# Shaping a minibinder against Arabidopsis 2-ODD-C23.2

The target is homoarginine-6-hydroxylase 2-ODD-C23.2 from Arabidopsis thaliana.

Target sequence: MVIYHRKVVFTYVRAKRFYHFLNIEMVTDFKSLLPVIDISPLLAKCDDFDMAEDAGVVEVVGKLDRACRDVGFFYVIGHGISDDLINKVKEMTHQFFELPYEEKLKIKITPTAGYRGYQRIGVNFTSGKQDMHEAIDCYREFKQGKHGDIGKVLEGPNQWPGNPQEYKDLMEKYIKLCTDLSRNILRGISLALGGSPYEFEGKMLRDPFWVMRIIGYPGVNQENVIGCGAHTDYGLLTLINQDDDKTALQVKNVDGDWIPAIPIPGSFICNIGDMLTILSNGVYQSTLHKVINNSPKYRVCVAFFYETNFEAEVEPLDIFKEKHPRKETSQVAKRVVYGQHLINKVLTTFANLVENS

Starting binder: SEELIKQAEWLLLEVKYLIFEARMLMEQGDLEEARRLLQEATELINKAQEIVDRALKLNPDSEEAKELLEEVKKLIDRLEQLLEEIKN

Modelled complex:
Amino acid sequence: MVIYHRKVVFTYVRAKRFYHFLNIEMVTDFKSLLPVIDISPLLAKCDDFDMAEDAGVVEVVGKLDRACRDVGFFYVIGHGISDDLINKVKEMTHQFFELPYEEKLKIKITPTAGYRGYQRIGVNFTSGKQDMHEAIDCYREFKQGKHGDIGKVLEGPNQWPGNPQEYKDLMEKYIKLCTDLSRNILRGISLALGGSPYEFEGKMLRDPFWVMRIIGYPGVNQENVIGCGAHTDYGLLTLINQDDDKTALQVKNVDGDWIPAIPIPGSFICNIGDMLTILSNGVYQSTLHKVINNSPKYRVCVAFFYETNFEAEVEPLDIFKEKHPRKETSQVAKRVVYGQHLINKVLTTFANLVENS
Amino acid sequence: SEELIKQAEWLLLEVKYLIFEARMLMEQGDLEEARRLLQEATELINKAQEIVDRALKLNPDSEEAKELLEEVKKLIDRLEQLLEEIKN
Repeated sequence: MVIYHRKVVFTYVRAKRFYHFLNIEMVTDFKSLLPVIDISPLLAKCDDFDMAEDAGVVEVVGKLDRACRDVGFFYVIGHGISDDLINKVKEMTHQFFELPYEEKLKIKITPTAGYRGYQRIGVNFTSGKQDMHEAIDCYREFKQGKHGDIGKVLEGPNQWPGNPQEYKDLMEKYIKLCTDLSRNILRGISLALGGSPYEFEGKMLRDPFWVMRIIGYPGVNQENVIGCGAHTDYGLLTLINQDDDKTALQVKNVDGDWIPAIPIPGSFICNIGDMLTILSNGVYQSTLHKVINNSPKYRVCVAFFYETNFEAEVEPLDIFKEKHPRKETSQVAKRVVYGQHLINKVLTTFANLVENS
Repeated sequence: SEELIKQAEWLLLEVKYLIFEARMLMEQGDLEEARRLLQEATELINKAQEIVDRALKLNPDSEEAKELLEEVKKLIDRLEQLLEEIKN
């Protein structure tokens, strides 16, 4: 499997000098390639009462099941979000990160800003190692008092760049589309697990919290610079919109090997998170991944994290315990309170940020 | 108004779930339980319609509320169809 689309073929051809010498055999290695899933048949029927019976949906559901049981990462095409919007998100993000530090610092992350805002290069650490990136952290906004004392630290509006002037409106439109897309993919995943389409839209899941990290990776002259250390994502599903011109994302496969996630123009990279692992009763496993920079070019990645309700107590869903029983305890034995975990991570991350300033 | 729209959306989601479960029960021949679920769905859809009507009263130009009203009508028709199928 080399290339699915003319855009992918064009990108592959542009990089062919490097890949021809080093990576043609790796690109054709079936185990080193992530699945590419056209979800357009799913999206065409995802609001229909009888979506589970549609032949196109059944085919997509089968592909989702295989991808989630195997690597837990896949490309999504046929998602209905325009190339123009996807590219504008990255272009405006490039414009913001190109501003002088003093301009970016006007929206810096602070406790009084609800831990929302800009983080400069070099203040983030993963597993004790410095991550060479800068970022804007954004979270779903909610009314004061909605999530009690625990949610109080995240109250307040996101700090959107004023330059480019249209950034906020663009990103809010983008977030809505990603939320809807994620919900629809999760309907397919719910069917793949043997449930109704709506198992991830129950009482504690149907008003999802979201997180967005807008990430810039500065160009490097050294090899193997850590842009983001190895981790799993915490939520249900992640949609990644990244620059097309360099491969930096690496994913750990079931054999324990790190494989490259080669960008496919116009696609999202999609992966499952820890909460989905718990909810599925361990049938689907979240996947370690990291970002390793080898390019002198600046690279943007916009990651959208679809989560549970803020107050969700996350445990295996009864229907998936019934359909996929486990003998006793597993890595998903304990009940997890999503909002408490998020706040703990936010506070720990900020304390490290202050300590390393 | 936005809160009413969200409440109606959640009720419609519950109705869709009950319809899905009722159809599975009908295929298995458990028509008594299927009818019970469809009757519960009917109660919820009537509640959703009241909420959508209230949202339209507050903002008659709301496109979201108009779309929800159309969905309510479609779900009512579907529920009536399924209840009639159970009789036969």

All structures and binding effects here are computed, and only experiments could confirm them.

## Helix 3 and the flanks of helix 1

The first variant, E67Y in the binder's helix 3, is a slight predicted gain and becomes the working design. Neither side chain holds a steady contact with the target. Binder L13 picks up target R206, but nothing at the substituted position explains the gain.

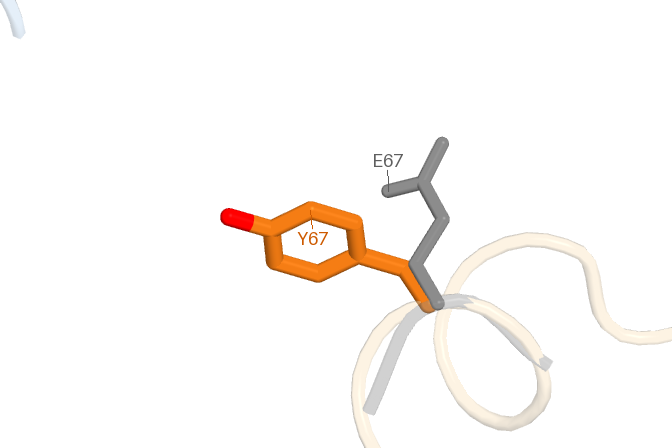
E67Y, with the old side chain gray and the new one orange; target residues, blue in other close-ups, are too distant to appear. Each close-up shows one of several predicted models, with close polar atoms joined by dashes; the description keeps to bonds found in a majority of the models.

W10H+Y17K, in helix 1, is expected to hurt and is dropped. The histidine hydrogen-bonds to target R206 but loses tryptophan's contact with target D207. The lysine leaves target S196 for Y198 and a salt bridge with E199. The new polar contacts may not repay the loss of two large aromatic surfaces.

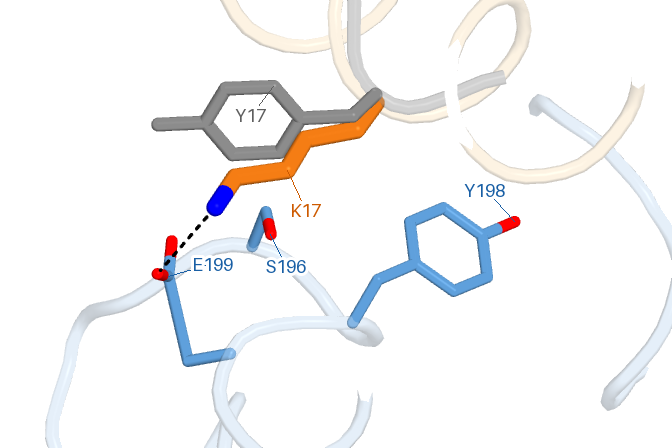
Y17K beside target S196, Y198 and E199.

E27R+Y67R is slightly superior by the score, and both substitutions are kept. Binder E27 sits near another acid, target E53, and arginine turns that repulsion into a salt bridge. This is a plausible cause, since binder R67 finds no steady partner, though the two changes are not separated.

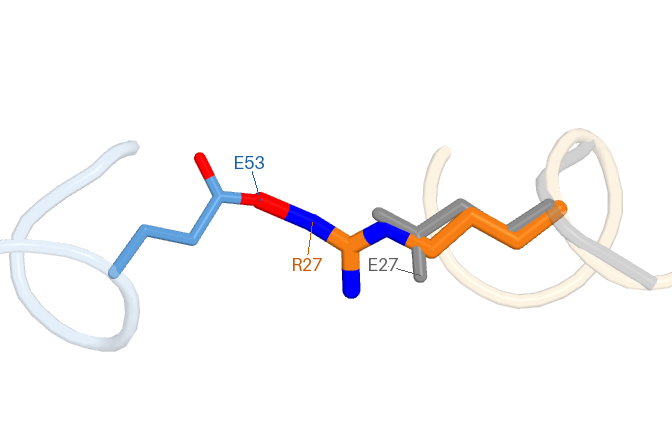
E27R beside target E53.

K6R+R27E is a predicted loss. Binder K6 only grazes target D207, whereas arginine there lies near the target's positive R140 and K146. With glutamate again facing target E53, both substitutions bring like charges together, and neither is kept.

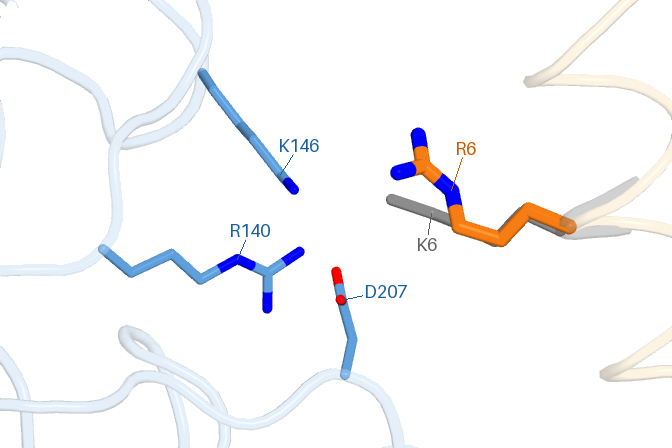
K6R with target R140, K146 and D207.

I19F+R27E comes out about level, so the working design stands. Phenylalanine loses isoleucine's glancing contact with target F49, which binder K16 now reaches. The bridge to target E53 goes too, suggesting that its contribution is modest or offset here.

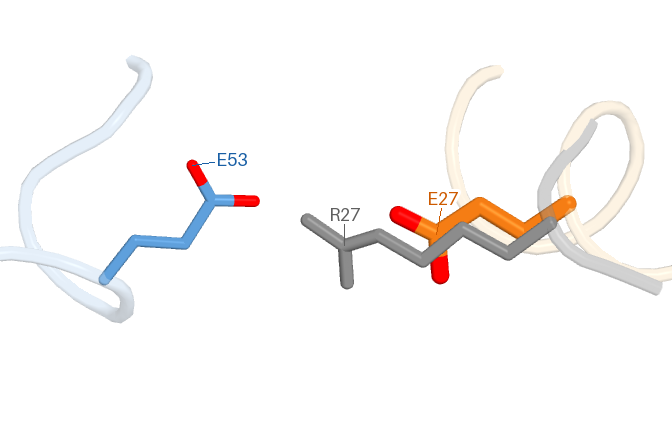
R27E beside target E53.

W10Y+R23K is slightly inferior by the score and is set aside. The smaller ring keeps target R206 but loses D207. Lysine bridges target D50 and E53 and hydrogen-bonds to the backbone of target F49, so again extra polar contacts do not guarantee a better prediction.

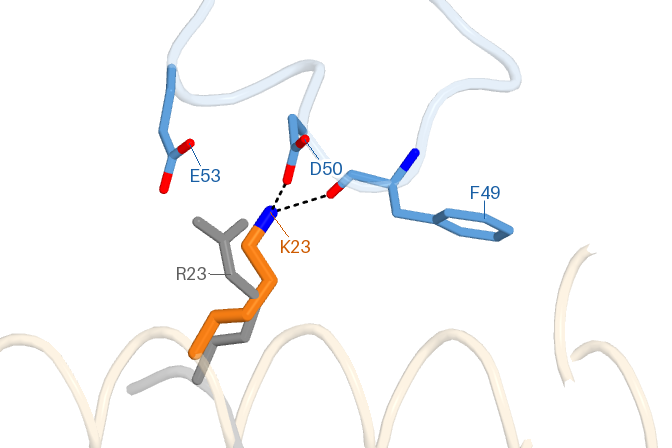
R23K with target F49, D50 and E53.

M24Y+R27E gives a large predicted loss and is discarded. The binder can no longer be placed reliably, so its contacts cannot be read. Binder M24 has no steady target partner, yet the milder results of other R27E variants cast suspicion on the bulky tyrosine.

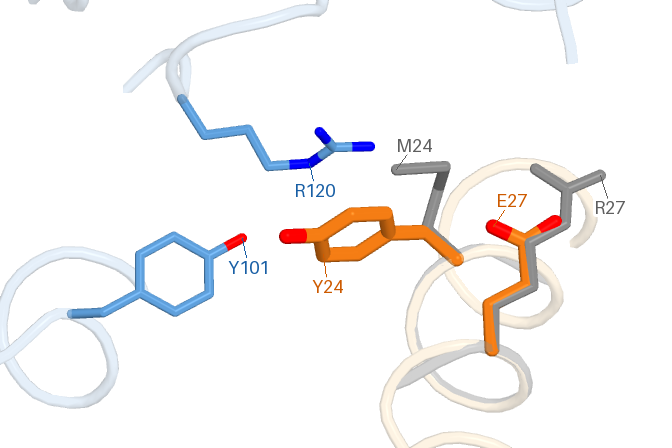
M24Y+R27E near target Y101 and R120, with the old binder laid onto the new pose.

## The patch around target S196 and P197

F20W+R27E is expected to help and becomes the working design. Tryptophan keeps phenylalanine's contacts with target S196 and P197 and extends to A52, while binder R23 settles against target F49. The broader ring may bury enough surface to outweigh the lost bridge from binder position 27.

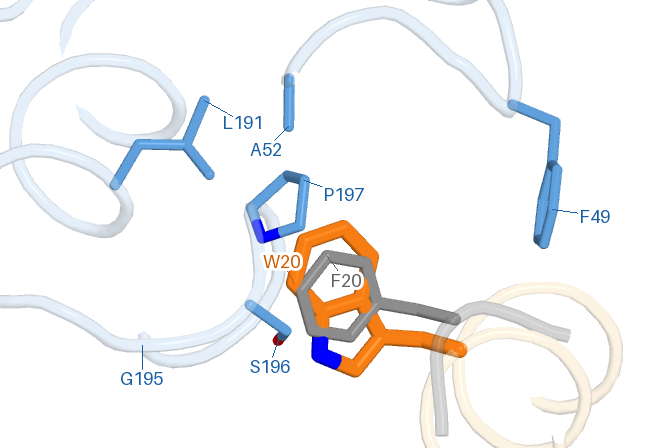
F20W with target A52, S196, P197 and their neighbours.

W20F+E21Q is inferior by the score and is not kept. The smaller ring gives up target A52, and binder I19 and R23 leave target F49. Neither residue at binder position 21 engages the target, which makes the ring change the likelier cause.

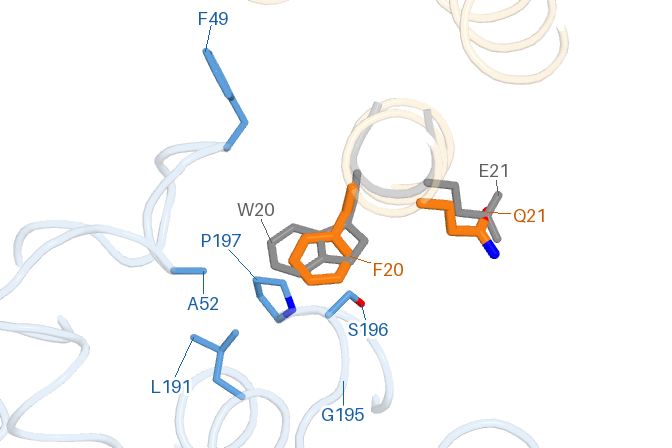
W20F+E21Q near target F49, A52, S196 and P197.

W20Y alone is a slight predicted loss, so tryptophan stays. Tyrosine still covers target S196 and P197 but falls short of A52, consistent with a smaller aromatic doing most of the same job.

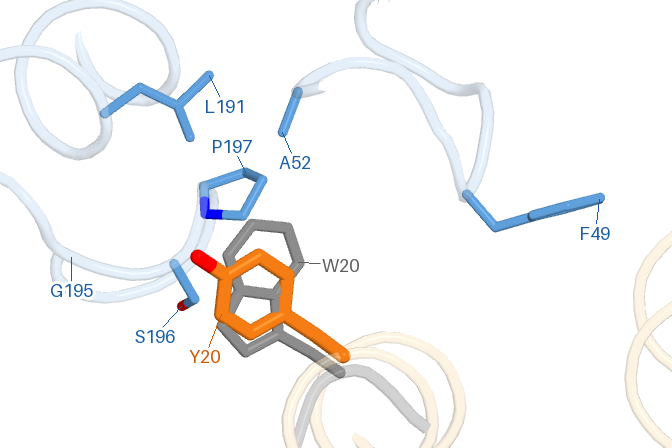
W20Y against target A52, S196 and P197.

W20L is expected to hurt badly and is rejected. No dependable binding arrangement emerges. Leucine is hydrophobic too, so this patch seems to need the broad, flat face of an aromatic ring, a common partner for proline.

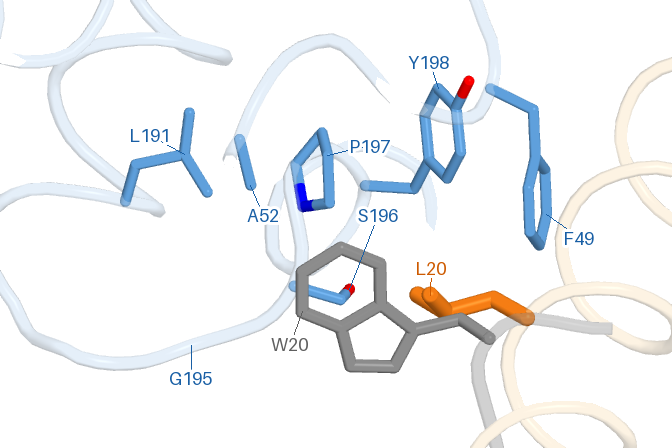
W20L near target A52, S196, P197 and Y198.

W20F+R23K is a predicted loss and is also dropped. Phenylalanine trades target A52 for G195. Lysine keeps the bridge to target E53 but lacks arginine's contacts with target F49 and D50. Either smaller side chain could be responsible.

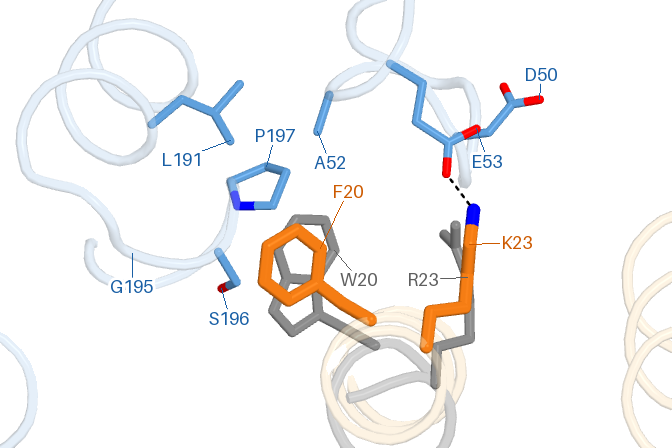
W20F+R23K with target D50, A52, E53 and G195 to P197.

W20F+E21W is a slight predicted gain and is carried forward. Binder position 20 again loses target A52, but position 21, previously unengaged, now lies against target G195, S196 and I319. A second ring apparently makes up for shrinking the first.

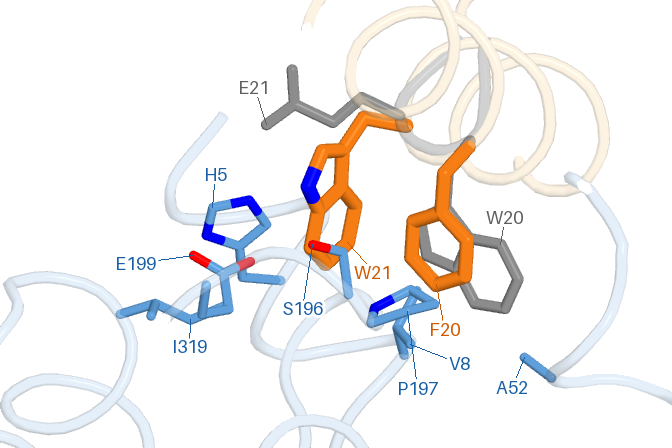
W20F+E21W near target A52, S196, P197 and I319, with the old binder laid onto the new pose.

E9D+W21E is far inferior by the score and is discarded. Neither acid at binder position 9 holds the target, while glutamate at 21 surrenders all the tryptophan's contacts. Removing that ring probably does the damage.

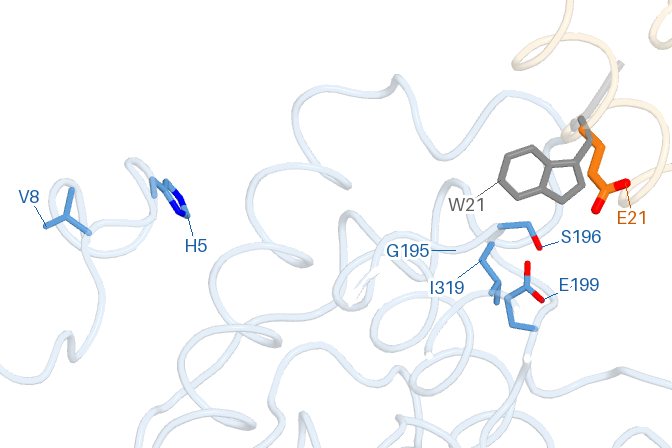
W21E with target G195, S196, E199 and I319.

## Along the target loops bearing R206 and F49

E9D+E14D+F20W+W21Y+L75A brings a large predicted gain, and the whole set enters the working design. Binder D14 forms a salt bridge with target R206, which the longer glutamate only brushes. Binder W20 spreads over target A52, L191, S196 and P197, while binder Y21 rests on target S196 and hydrogen-bonds to E199, a good partner for a hydroxyl.

Binder D9 remains unengaged, and A75 scarcely reaches target F49, although binder I19 and R23 gain contacts with that residue. The improvement cannot be assigned to any one substitution.

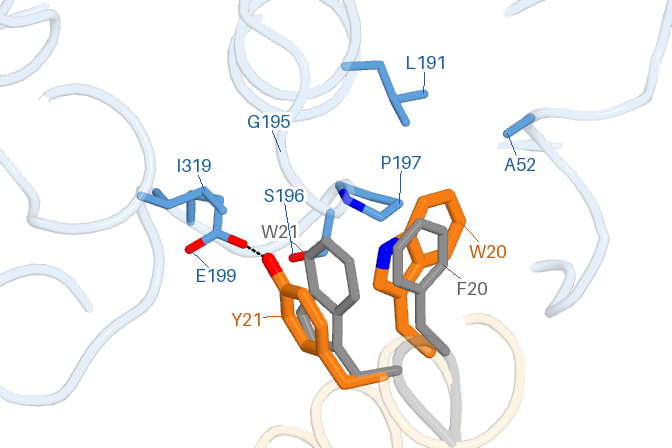
F20W+W21Y with target A52, L191, S196, P197 and E199.

L13I+W20F+Q81R makes no clear predicted difference and is not adopted. Isoleucine keeps target Y198 but loses E201 and R206, phenylalanine loses target A52 and L191, and arginine finds no partner. New hydrogen bonds from binder W10 and K16 to the target backbone may compensate.

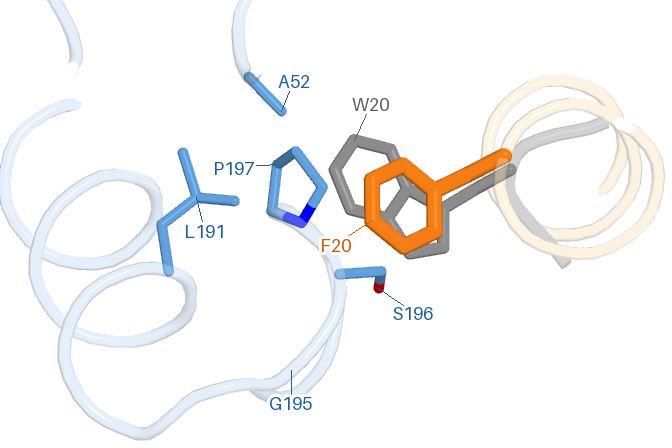
W20F with target A52, L191, S196 and P197.

W20F+E71L+K74R is roughly even by the score, leaving the working design unchanged. On helix 3, leucine now meets target D47 and arginine bridges to target D48. These additions may balance phenylalanine's retreat from target A52 and L191, or all the effects may simply be small.

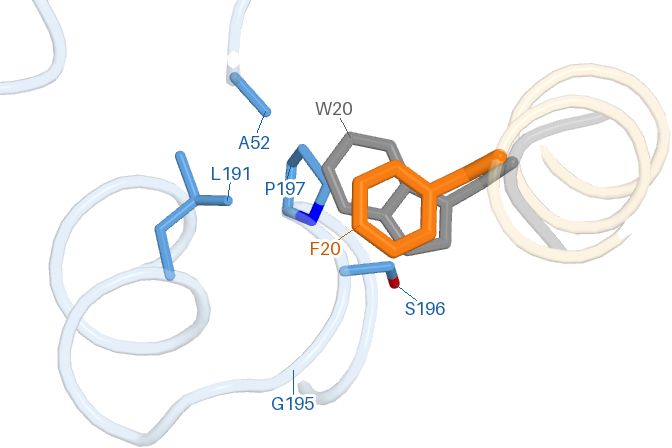
W20F beside target A52, L191 and G195 to P197.

K16R+W20F is predicted to be neutral and is left behind. Arginine keeps target Y198, escapes the like charge of target R187, touches target F49 and hydrogen-bonds to the backbone of target D47. That looks favorable, but alongside the smaller ring it yields no net advantage.

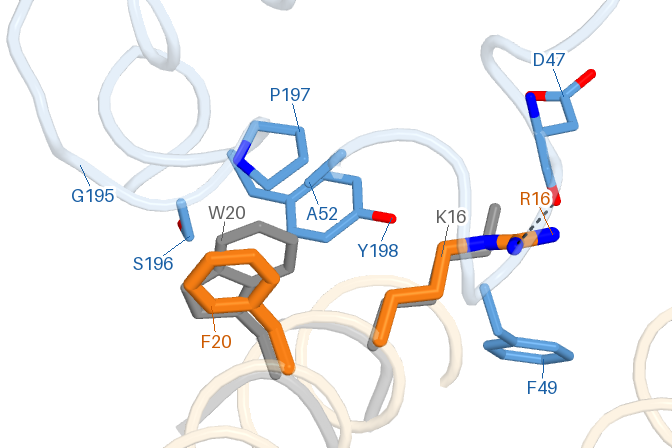
K16R+W20F with target D47, F49, S196, P197 and Y198.

L13I+W20F+E27R is expected to help slightly and is kept. Isoleucine holds only target Y198, phenylalanine covers target G195 to P197, and arginine restores the bridge to target E53. The earlier variant sharing L13I+W20F comes out level, which points toward the charge reversal as the useful difference.

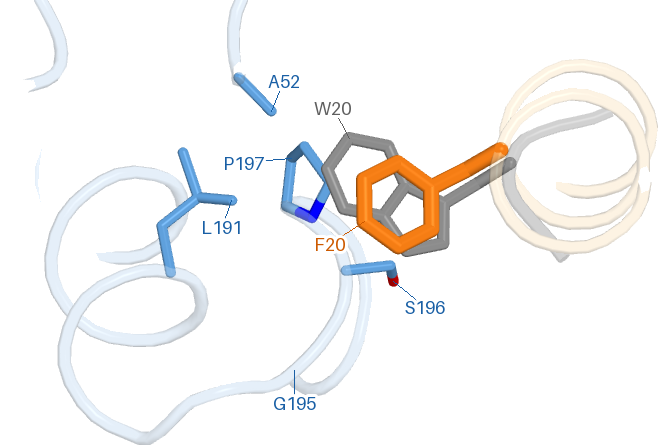
W20F against target A52, L191 and G195 to P197.

## The interface as a whole

This last variant is the best design, far superior to the start by the score and with a confidently modelled interface. Its net substitutions are E9D+L13I+E14D+E21Y+E27R+E67R+L75A.

Final binder: SEELIKQADWLLIDVKYLIFYARMLMRQGDLEEARRLLQEATELINKAQEIVDRALKLNPDSEEAKRLLEEVKKAIDRLEQLLEEIKN

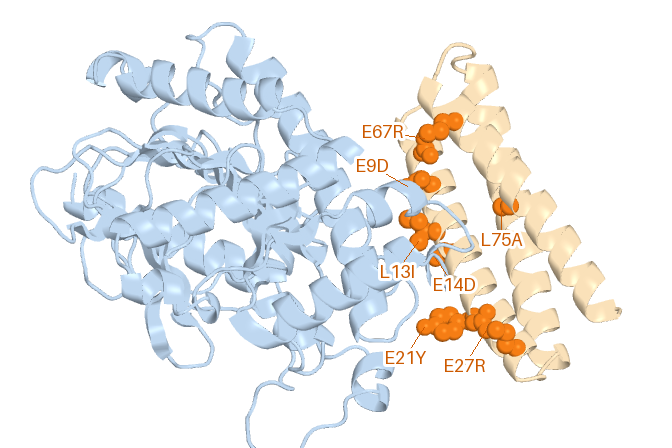
The final complex, with the target pale blue, the binder pale orange and side chains that differ from the start as orange spheres.

The predictions favor an interface carried by binder helix 1, with adjacent aromatics at positions 20 and 21 covering the target loop around S196 and P197. Tryptophan seems preferable at 20 until position 21 also carries a ring, after which phenylalanine serves well. At 21, both tryptophan and tyrosine appear in improved designs, and tyrosine adds a hydrogen bond to target E199.

Around this pair, the favored designs match the target's charges, with binder D14 facing target R206, binder R23 facing target D50 and E53, and, less decisively, binder R27 facing target E53. Binder W10 covers target R206 and D207, while binder I13, K16 and Y17 offer nonpolar surface to target Y198. Binder I19, A75 and R78 gather around target F49.

The predictions argue most directly against leucine at binder position 20. Glutamate at 21, tyrosine at 24, smaller rings at 10, lysine at 23 and arginine at 6 also look best avoided, although the evidence against each comes from variants with more than one substitution.